Interviewer: The target is the transcriptional regulator MntR from a Spirochaetota bacterium: MTQSVEDYLEAVYLLSGESEDVRVTDLSARLSVKKPSVVHALKTLTQKNFVKREHYGTVRLTTEGYAAARKIFRRHTVIKQFLISALGESEENAEKDACALEHILSNEALVKIARFGKRRTNDTR

The starting nanobody, numbered sequentially along its chain, is: QVQLQESGGGLVQPGGSLRLSCTASESILLFNAMGWYRQISGKERELVARIRIRSSRTDYSDSVKGRFTITRDNTKNTVYLQMNSLKRGDTAVYYCNAREFPEPGADDIWGQGTQVTVSS

In silico complex, binder last:
């Protein structure tokens, strides 16, 4: 439940960065899920005041939705950067692994991963 | 907050080449797009090249298409501009730019600029 909601919210956020028009079909394609599942998730996100429906069936983030999605996206990015830079993973595998790990890792792990990345960036200068 | 550091500018003869680098103080995976703008003396700042970080799609102005190439290295948080077949008209201050995802209050991030001078 919580993981599924976060995945949908993050998908709306990422697609909003690529296009002004985010639709049920775009989310269905990106998440590889059927449209009824997307519609159900959008109802949950609407009830949480994270999204709203617009003209012609488009979806937009609220201010609260942007704030929540940004946190998830930054968590995803911290993990992905570590996998690429520290472990040498391909970008494709790093994306898959980051998607899986972002819902599982403790806050302590995330903080330590972020600090590890900052130390390596400073060392390469 | 996030800082962009350019390097690689300088003086070059017509027909020569330069490579500009722009290193971000944080992961470039946080951005929607990064790129290069230039300001030719007496003119408005103009787009030169842009790369969308997630898709790797690139955009070039017509004046540099075929001569300039934008690339990136996610492990070094760096974007490069390879400039070949330079012309006197390419003389400008070149600025690195990063664009965050669209959200309320978000601003573009700019470097301090690096001078490129094409002169014989």
């Amino acid at each position: 439940m919580t993981q599924s909601v976060e995945d949908y919210l993050e998908a709306v956020y990422l697609l909003s960065g690529e296009s002004e028009d985010v639709r049920v079909t775009d989310l269905s394609a990106r998440l590889s899920v059927k449209k009824p599942s997307v519609v159900h998730a959008l109802k949950t996100l609407t009830q949480k005041n994270f999204v709203k429906r617009e003209h012609y069936g488009t979806v937009r983030l609220t201010t609260e939705g942007y704030a929540a999605a940004r946190k998830i996206f930054r968590r995803h990015t911290v993990i992905k950067q570590f996998l690429i830079s520290a472990l040498g993973e391909s970008e494709e595998n790093a994306e898959k692994d980051a998607c899986a790990l972002e819902h599982i890792l403790s806050n302590e792990a995330l903080v330590k991963i972020a600090r590890f990345g900052k130390r390596r960036t400073n060392d390469t200068r | 907050q996030v800082q962009l550091q350019e390097s690689g500018g300088g003086l070059v003869q017509p027909g020569g080449s330069l490579r500009l680098s722009c290193t971000a103080s944080e992961s470039i995976l946080l951005f929607n797009a990064m790129g290069w703008y230039r300001q030719i003396s007496g003119k408005e700042r103009e787009l030169v090249a842009r790369i969308r970080i997630r898709s790797s799609r690139t955009d070039y102005s017509d004046s540099v298409k075929g001569r300039f190439t934008i690339t990136r290295d996610n492990t070094k948080n760096t974007v490069y501009l390879q400039m070949n077949s330079l012309k006197r008209g390419d003389t400008a201050v070149y600025y690195c730019n990063a664009r965050e995802f669209p959200e309320p209050g978000a601003d573009d991030i700019w470097g301090q600029g690096t001078q490129v001078t094409v002169s014989s």

Designer: Every structure and binding effect here is inferred by computation, not observed.

Interviewer: Briefly: Asn32Gly and predicted binding?

Designer: It impairs it. Asn32, in the binder's CDR1, rests against the target's Gly17 and hydrogen-bonds to its backbone. Glycine has no side chain to do either and makes no stable contact. The starting design remains the incumbent.

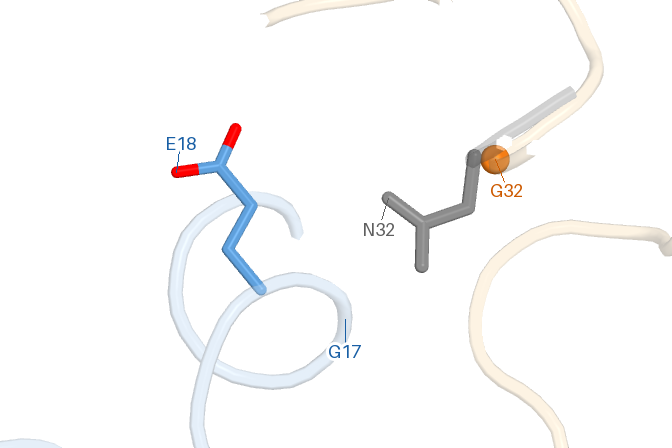
Asn32Gly near Gly17 and Glu18, with the old side chain gray, the new one orange and target residues blue. In every panel, a dashed line is a polar contact in that particular model; some don't hold up in repeat predictions, and the text doesn't count them.

Interviewer: Is it correct to say that Leu30Asn outperforms the incumbent in predicted binding?

Designer: No, it underperforms badly. Leu30, also in CDR1, lies against the target's Thr77. With asparagine the binder has no reliable placement, so contacts cannot explain the result, though a polar amide may be a poor substitute for a hydrophobic side chain here.

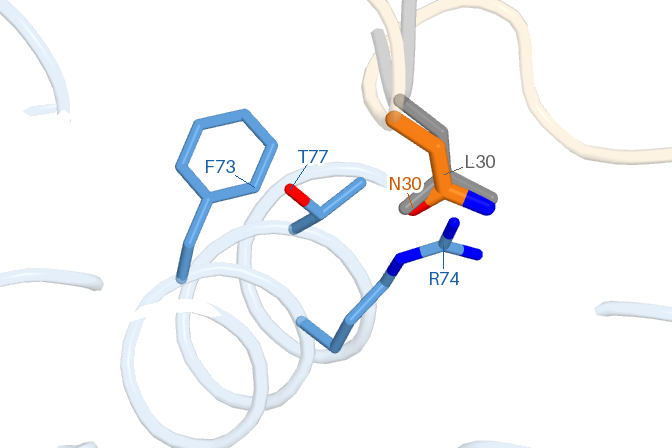
Leu30Asn with the target's Phe73, Arg74 and Thr77.

Interviewer: For modelled binding, is Arg52Phe an upgrade or a downgrade?

Designer: An upgrade, and the new incumbent. In CDR2, Arg52 only grazes the target's Glu18, whereas phenylalanine covers both Gly17 and Glu18. Glycine leaves the helix backbone exposed, which may suit a flat ring. The binder's Arg54 also gains a salt bridge to Glu10, and its Ser55 a hydrogen bond to Glu18, although Asn32 loses its bond to Gly17.

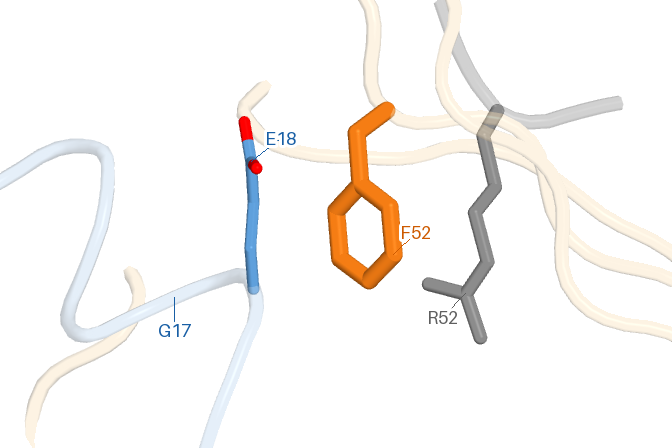
Arg52Phe with the target's Gly17 and Glu18.

Interviewer: Should I expect Pro102Ser to boost binding?

Designer: No, expect a steep decline. Pro102, in CDR3, sits against the target's Tyr13 and Gly17, while serine merely brushes Tyr66. The binder shifts and its Arg54 loses the bridge to Glu10. Proline's rigid ring probably helps hold the loop in shape.

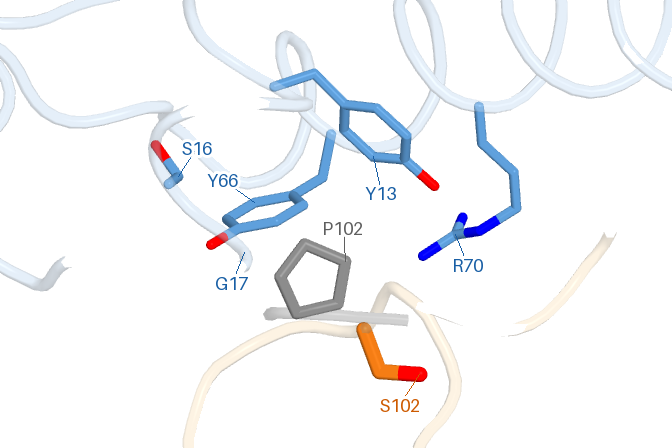
Pro102Ser with the target's Tyr13, Gly17 and Tyr66.

Interviewer: Does Asn32Leu/Phe52Val compromise predicted binding relative to the incumbent?

Designer: Yes, severely. Asn32 has only a light touch on the target's Leu14 and Gly17, and Phe52 covers Gly17 and Glu18. With the aliphatic replacements, no dependable arrangement emerges. Losing the ring may matter, but the swaps come together, so neither can be singled out.

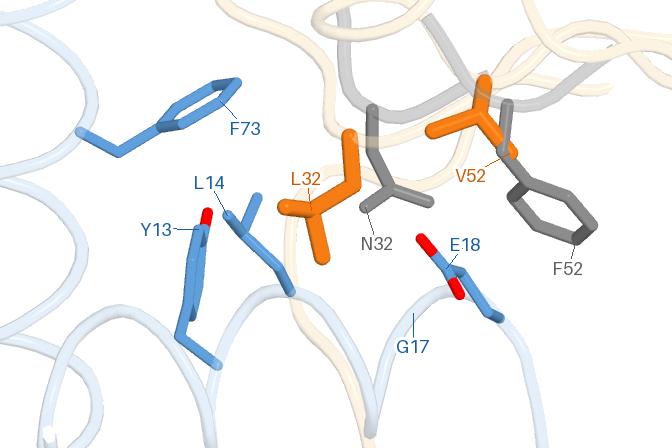
Asn32Leu/Phe52Val with the target's Leu14, Gly17 and Glu18.

Interviewer: How would binding shift if the binder took on Arg54Tyr?

Designer: It is predicted to weaken. This CDR2 arginine forms salt bridges with the target's Glu10 and Glu95 while lying along Leu14 and His76. Tyrosine trades all that for contact with Phe73. The acidic surroundings seem to call for a positive charge.

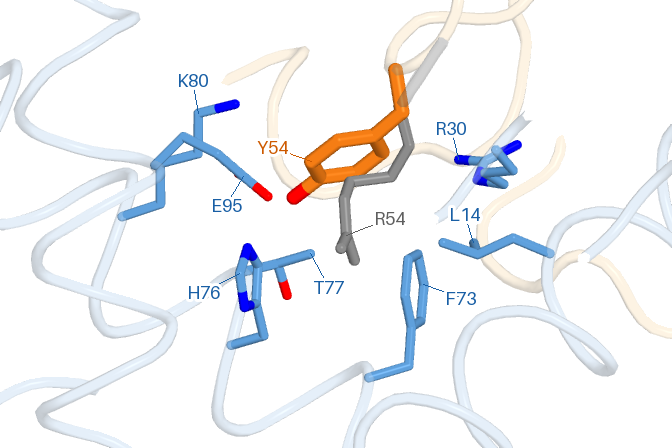
Arg54Tyr with the target's Leu14, Phe73, His76 and Glu95.

Interviewer: Briefly: Asn32Lys and modelled binding?

Designer: It impairs it greatly. Asparagine skims the target's Leu14 and Gly17, and with lysine the complex is too uncertain to read contacts from. One possibility is that a charge is unwelcome beside that largely nonpolar patch.

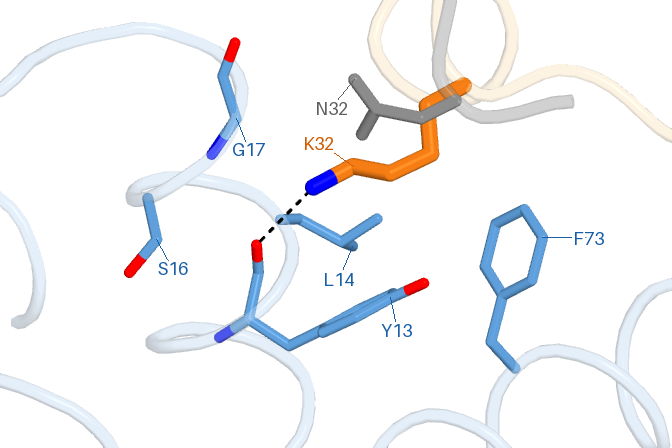
Asn32Lys with the target's Leu14, Gly17 and Phe73.

Interviewer: Is it correct that Pro102Tyr beats the incumbent in predicted binding?

Designer: No, it underperforms. Tyrosine keeps proline's contact with the target's Gly17 but exchanges Tyr13 for Ser16. As with serine, the cost may lie in giving up proline's restraint on the loop.

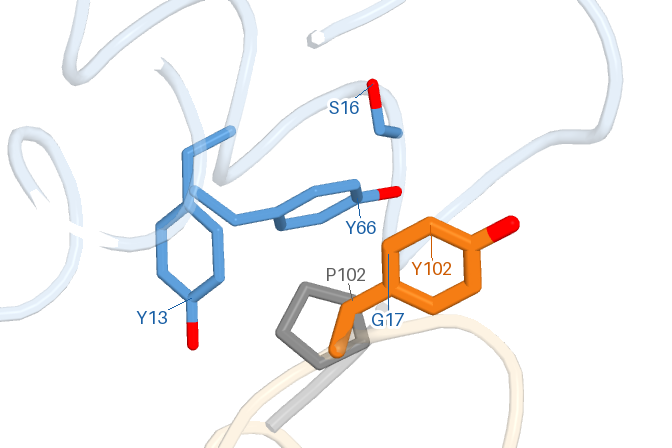
Pro102Tyr with the target's Tyr13, Ser16 and Gly17.

Interviewer: Is Phe52His/Glu103Tyr a predicted upgrade or downgrade?

Designer: A large downgrade. Histidine fails to keep phenylalanine's hold on the target's Gly17 and Glu18. In CDR3, Tyr103 still meets the target's Tyr66 but lacks glutamate's salt bridge to Arg70. The binder moves, breaking the bonds from its Arg54 to Glu10 and its Ser55 to Glu18. Either swap could be responsible.

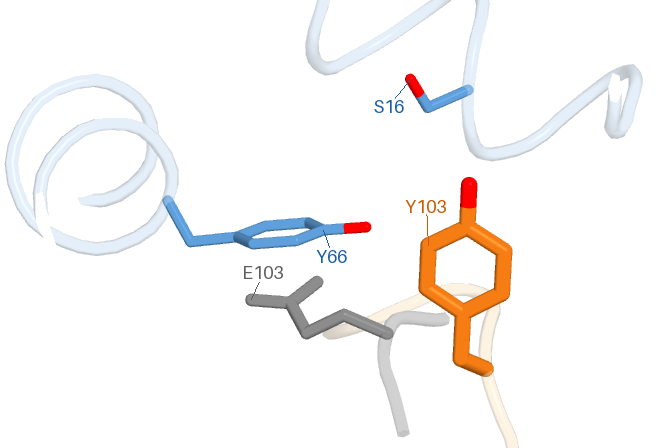
Glu103Tyr with the target's Ser16 and Tyr66, the old binder overlaid on the new pose.

Interviewer: Should I expect Leu30Met/Phe101Asp to boost binding?

Designer: Yes, a large boost is predicted, and this becomes the incumbent. Phe101, in CDR3, leans on the target's Arg70 and Arg74, while aspartate forms a salt bridge with Arg70. Met30 stays hydrophobic but only brushes Phe73 and Thr77, where leucine sat against Thr77. Charge pairing is an appealing explanation, though neither swap is tested alone.

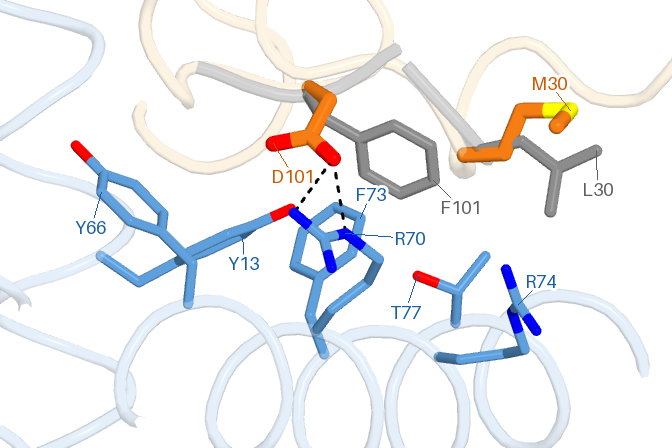
Leu30Met/Phe101Asp with the target's Arg70, Phe73, Arg74 and Thr77.

Interviewer: Does Pro102Phe compromise modelled binding?

Designer: Yes, heavily. Phenylalanine keeps proline's contacts with the target's Tyr13 and Gly17 and adds Leu14 and Phe73, while the binder's Leu29 loses a backbone hydrogen bond to Thr77. The contacts hardly explain so large a drop, which again suggests that proline matters for loop shape.

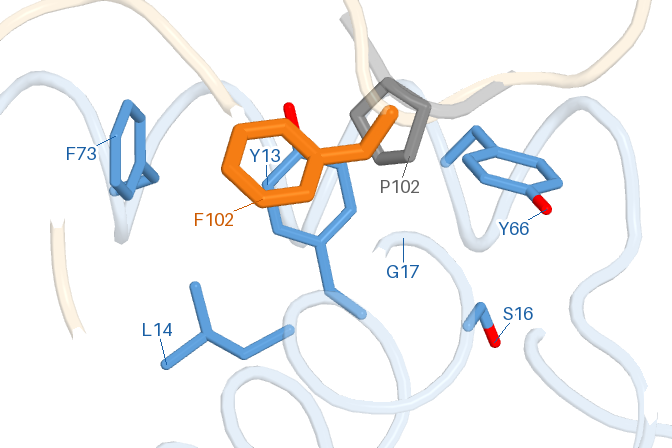
Pro102Phe with the target's Tyr13, Leu14, Gly17 and Phe73.

Interviewer: How would binding shift with Glu103Leu?

Designer: It is predicted to weaken sharply. Leucine still reaches the target's Tyr66 but cannot replace the salt bridge to Arg70. The binder's Pro102 also leaves Gly17, and its Pro104 leaves Tyr66. The charge may anchor this whole stretch of CDR3.

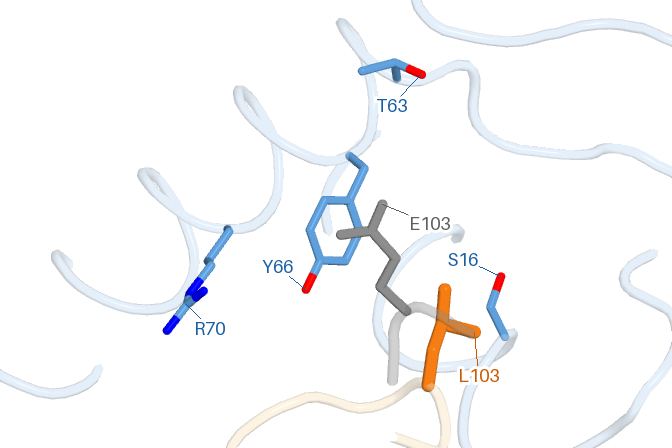
Glu103Leu with the target's Tyr66 and Arg70.

Interviewer: Briefly: Phe52Lys and predicted binding?

Designer: It impairs it markedly. Both side chains lie against the target's Glu18, so the contacts say little about why. Lysine forms no salt bridge there, and arginine also fared worse than phenylalanine, suggesting that a broad nonpolar face is worth more than a positive charge.

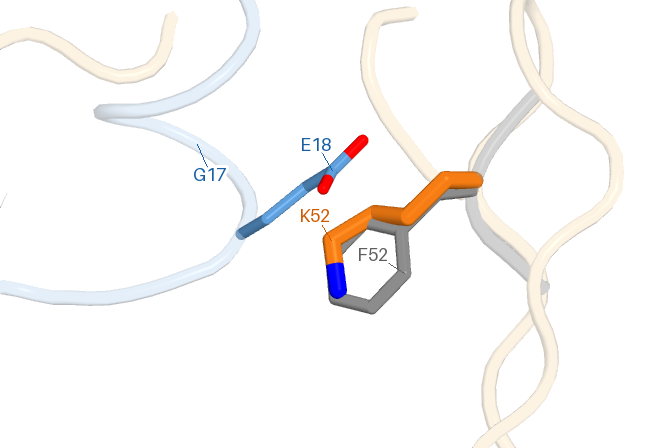
Phe52Lys with the target's Gly17 and Glu18.

Interviewer: Is it correct that Asn32Tyr outperforms the incumbent in modelled binding?

Designer: Yes, it does, and it takes over. Where asparagine only skims the target, tyrosine nestles against Leu14, Gly17 and Phe73 and hydrogen-bonds to the backbone of Leu14, Gly17 and Glu18. A ring tipped with a hydroxyl seems to serve both nonpolar surface and exposed backbone. The gain comes despite the binder's Ser27 and Leu29 losing hydrogen bonds to Gln81 and Thr77, respectively.

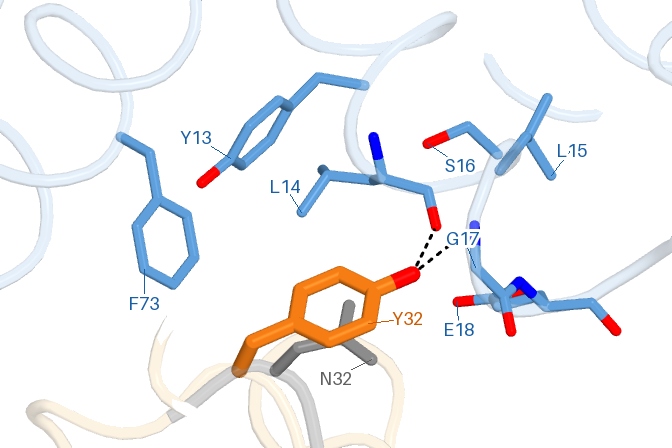
Asn32Tyr with the target's Leu14, Gly17, Glu18 and Phe73.

Interviewer: For predicted binding, is Pro104Asp an upgrade or a downgrade?

Designer: A major downgrade. This CDR3 proline rests on the target's Tyr66, whereas aspartate finds no lasting partner, and the binder's Glu103 loses its bridge to Arg70. Another acid beside Asp101 and Glu103, in a less rigid loop, may disturb their placement.

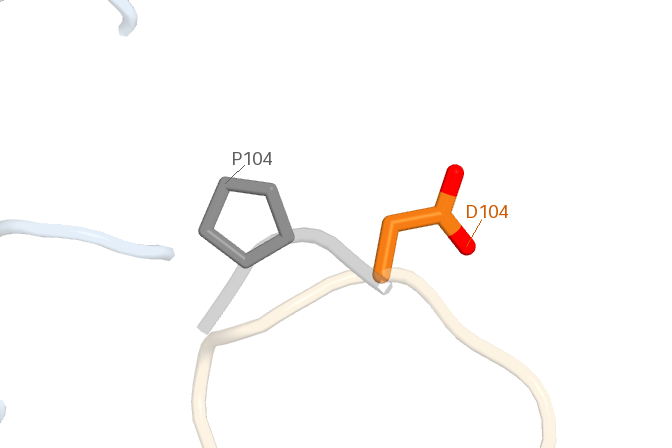
Pro104Asp, with the old binder overlaid on the new pose and no target residue near enough to draw.

Interviewer: Should I expect Tyr32Phe/Pro102Tyr to boost binding?

Designer: No, expect a decline. Phe32 keeps the packing against the target's Leu14, Gly17 and Phe73 but, lacking the hydroxyl, loses the backbone hydrogen bonds. Tyr102 spreads beyond Tyr13 to Ser16, Gly17, Leu61 and Tyr66, while the binder's Glu103 loses its Arg70 bridge. Pro102Tyr already fared worse alone, so the hydroxyl's share is unclear.

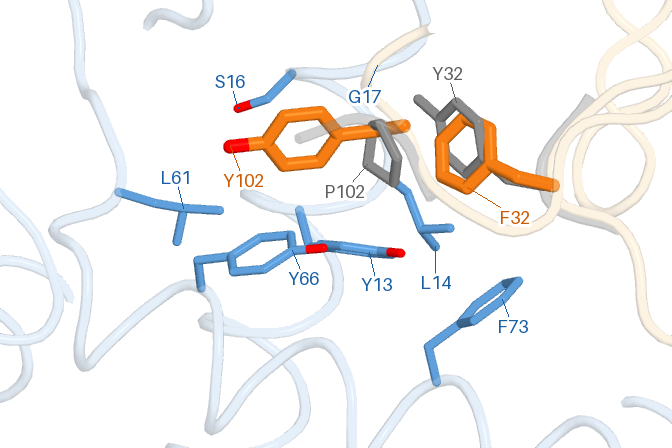
Tyr32Phe/Pro102Tyr with the target's Tyr13, Leu14, Gly17, Tyr66 and Phe73.

Interviewer: Does Leu29Thr/Arg57Tyr compromise predicted binding?

Designer: Yes, it does. In CDR1, threonine replaces leucine's glancing contacts around the target's Lys80, Gln81 and Ile84 with a hydrogen bond to Gln81. In CDR2, Tyr57 still touches the target's Glu18 but loses arginine's salt bridge and backbone hydrogen bond to it. That loss is a plausible cause, though the swaps are not separated.

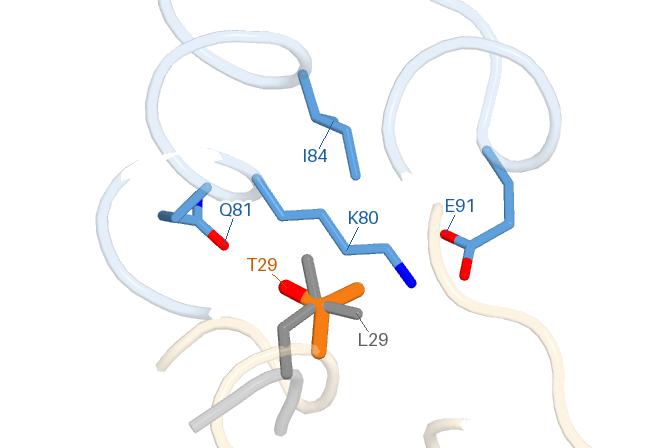
Leu29Thr with the target's Lys80, Gln81, Ile84 and Glu91.

Interviewer: How would binding shift with Ser55Arg?

Designer: It is predicted to stay about the same, so the incumbent stands. In CDR2, serine's hydrogen bond to the target's Glu18 becomes a salt bridge. However, the binder's Arg55 and Arg54 both sit near the target's Arg30, and its Tyr32 loses the bond to Glu18's backbone. Attraction and repulsion may cancel.

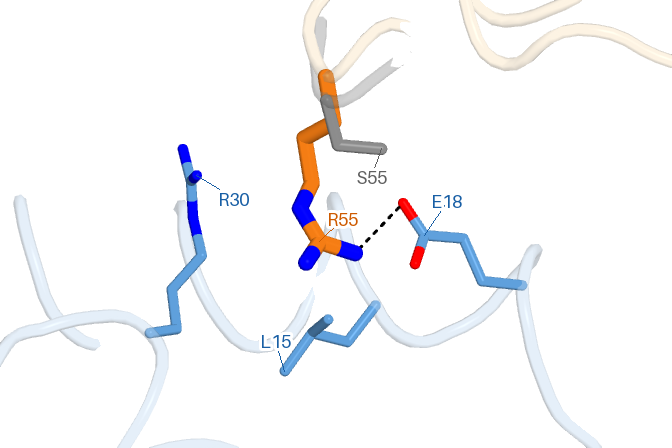
Ser55Arg with the target's Leu15, Glu18 and Arg30.

Interviewer: Which design comes out best overall?

Designer: The one carrying Leu30Met/Asn32Tyr/Arg52Phe/Phe101Asp. It is predicted to bind far better than the start, with a confidently modelled interface. Its sequence is: QVQLQESGGGLVQPGGSLRLSCTASESILMFYAMGWYRQISGKERELVARIFIRSSRTDYSDSVKGRFTITRDNTKNTVYLQMNSLKRGDTAVYYCNAREDPEPGADDIWGQGTQVTVSS

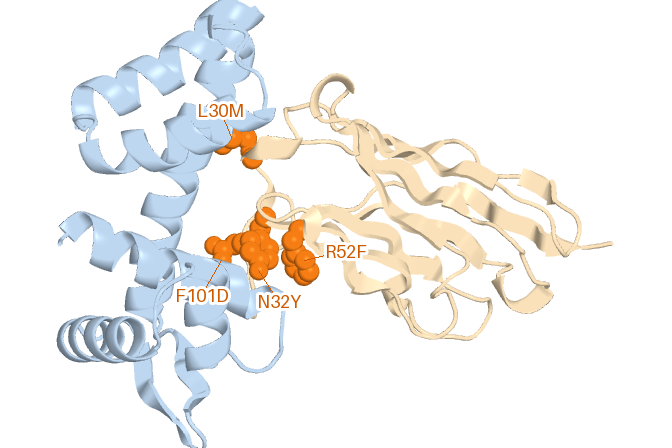
The whole final complex, with the target pale blue, the binder pale orange and the side chains that differ from the start as orange spheres.

Interviewer: What does this target want from a binder?

Designer: The predictions favor aromatic rings around the target's Gly17: tyrosine at binder position 32, which also bonds to the backbone, and phenylalanine at 52. They favor complementary charges on either side, with the binder's Arg54 facing Glu10, its Arg57 facing Glu18, and its Asp101 and Glu103 facing Arg70. The evidence for Arg57 and Asp101 comes from paired swaps. Prolines at 102 and 104 suit the target's Tyr13 and Tyr66, and position 30 seems to need a hydrophobic side chain by Thr77.

They disfavor glycine at 32, lysine at 32 or 52, asparagine at 30, removing the charge at 54 or 103, and replacing either proline, even with a residue that touches more of the target. Extra positive charge near the target's Arg30 brings no predicted gain.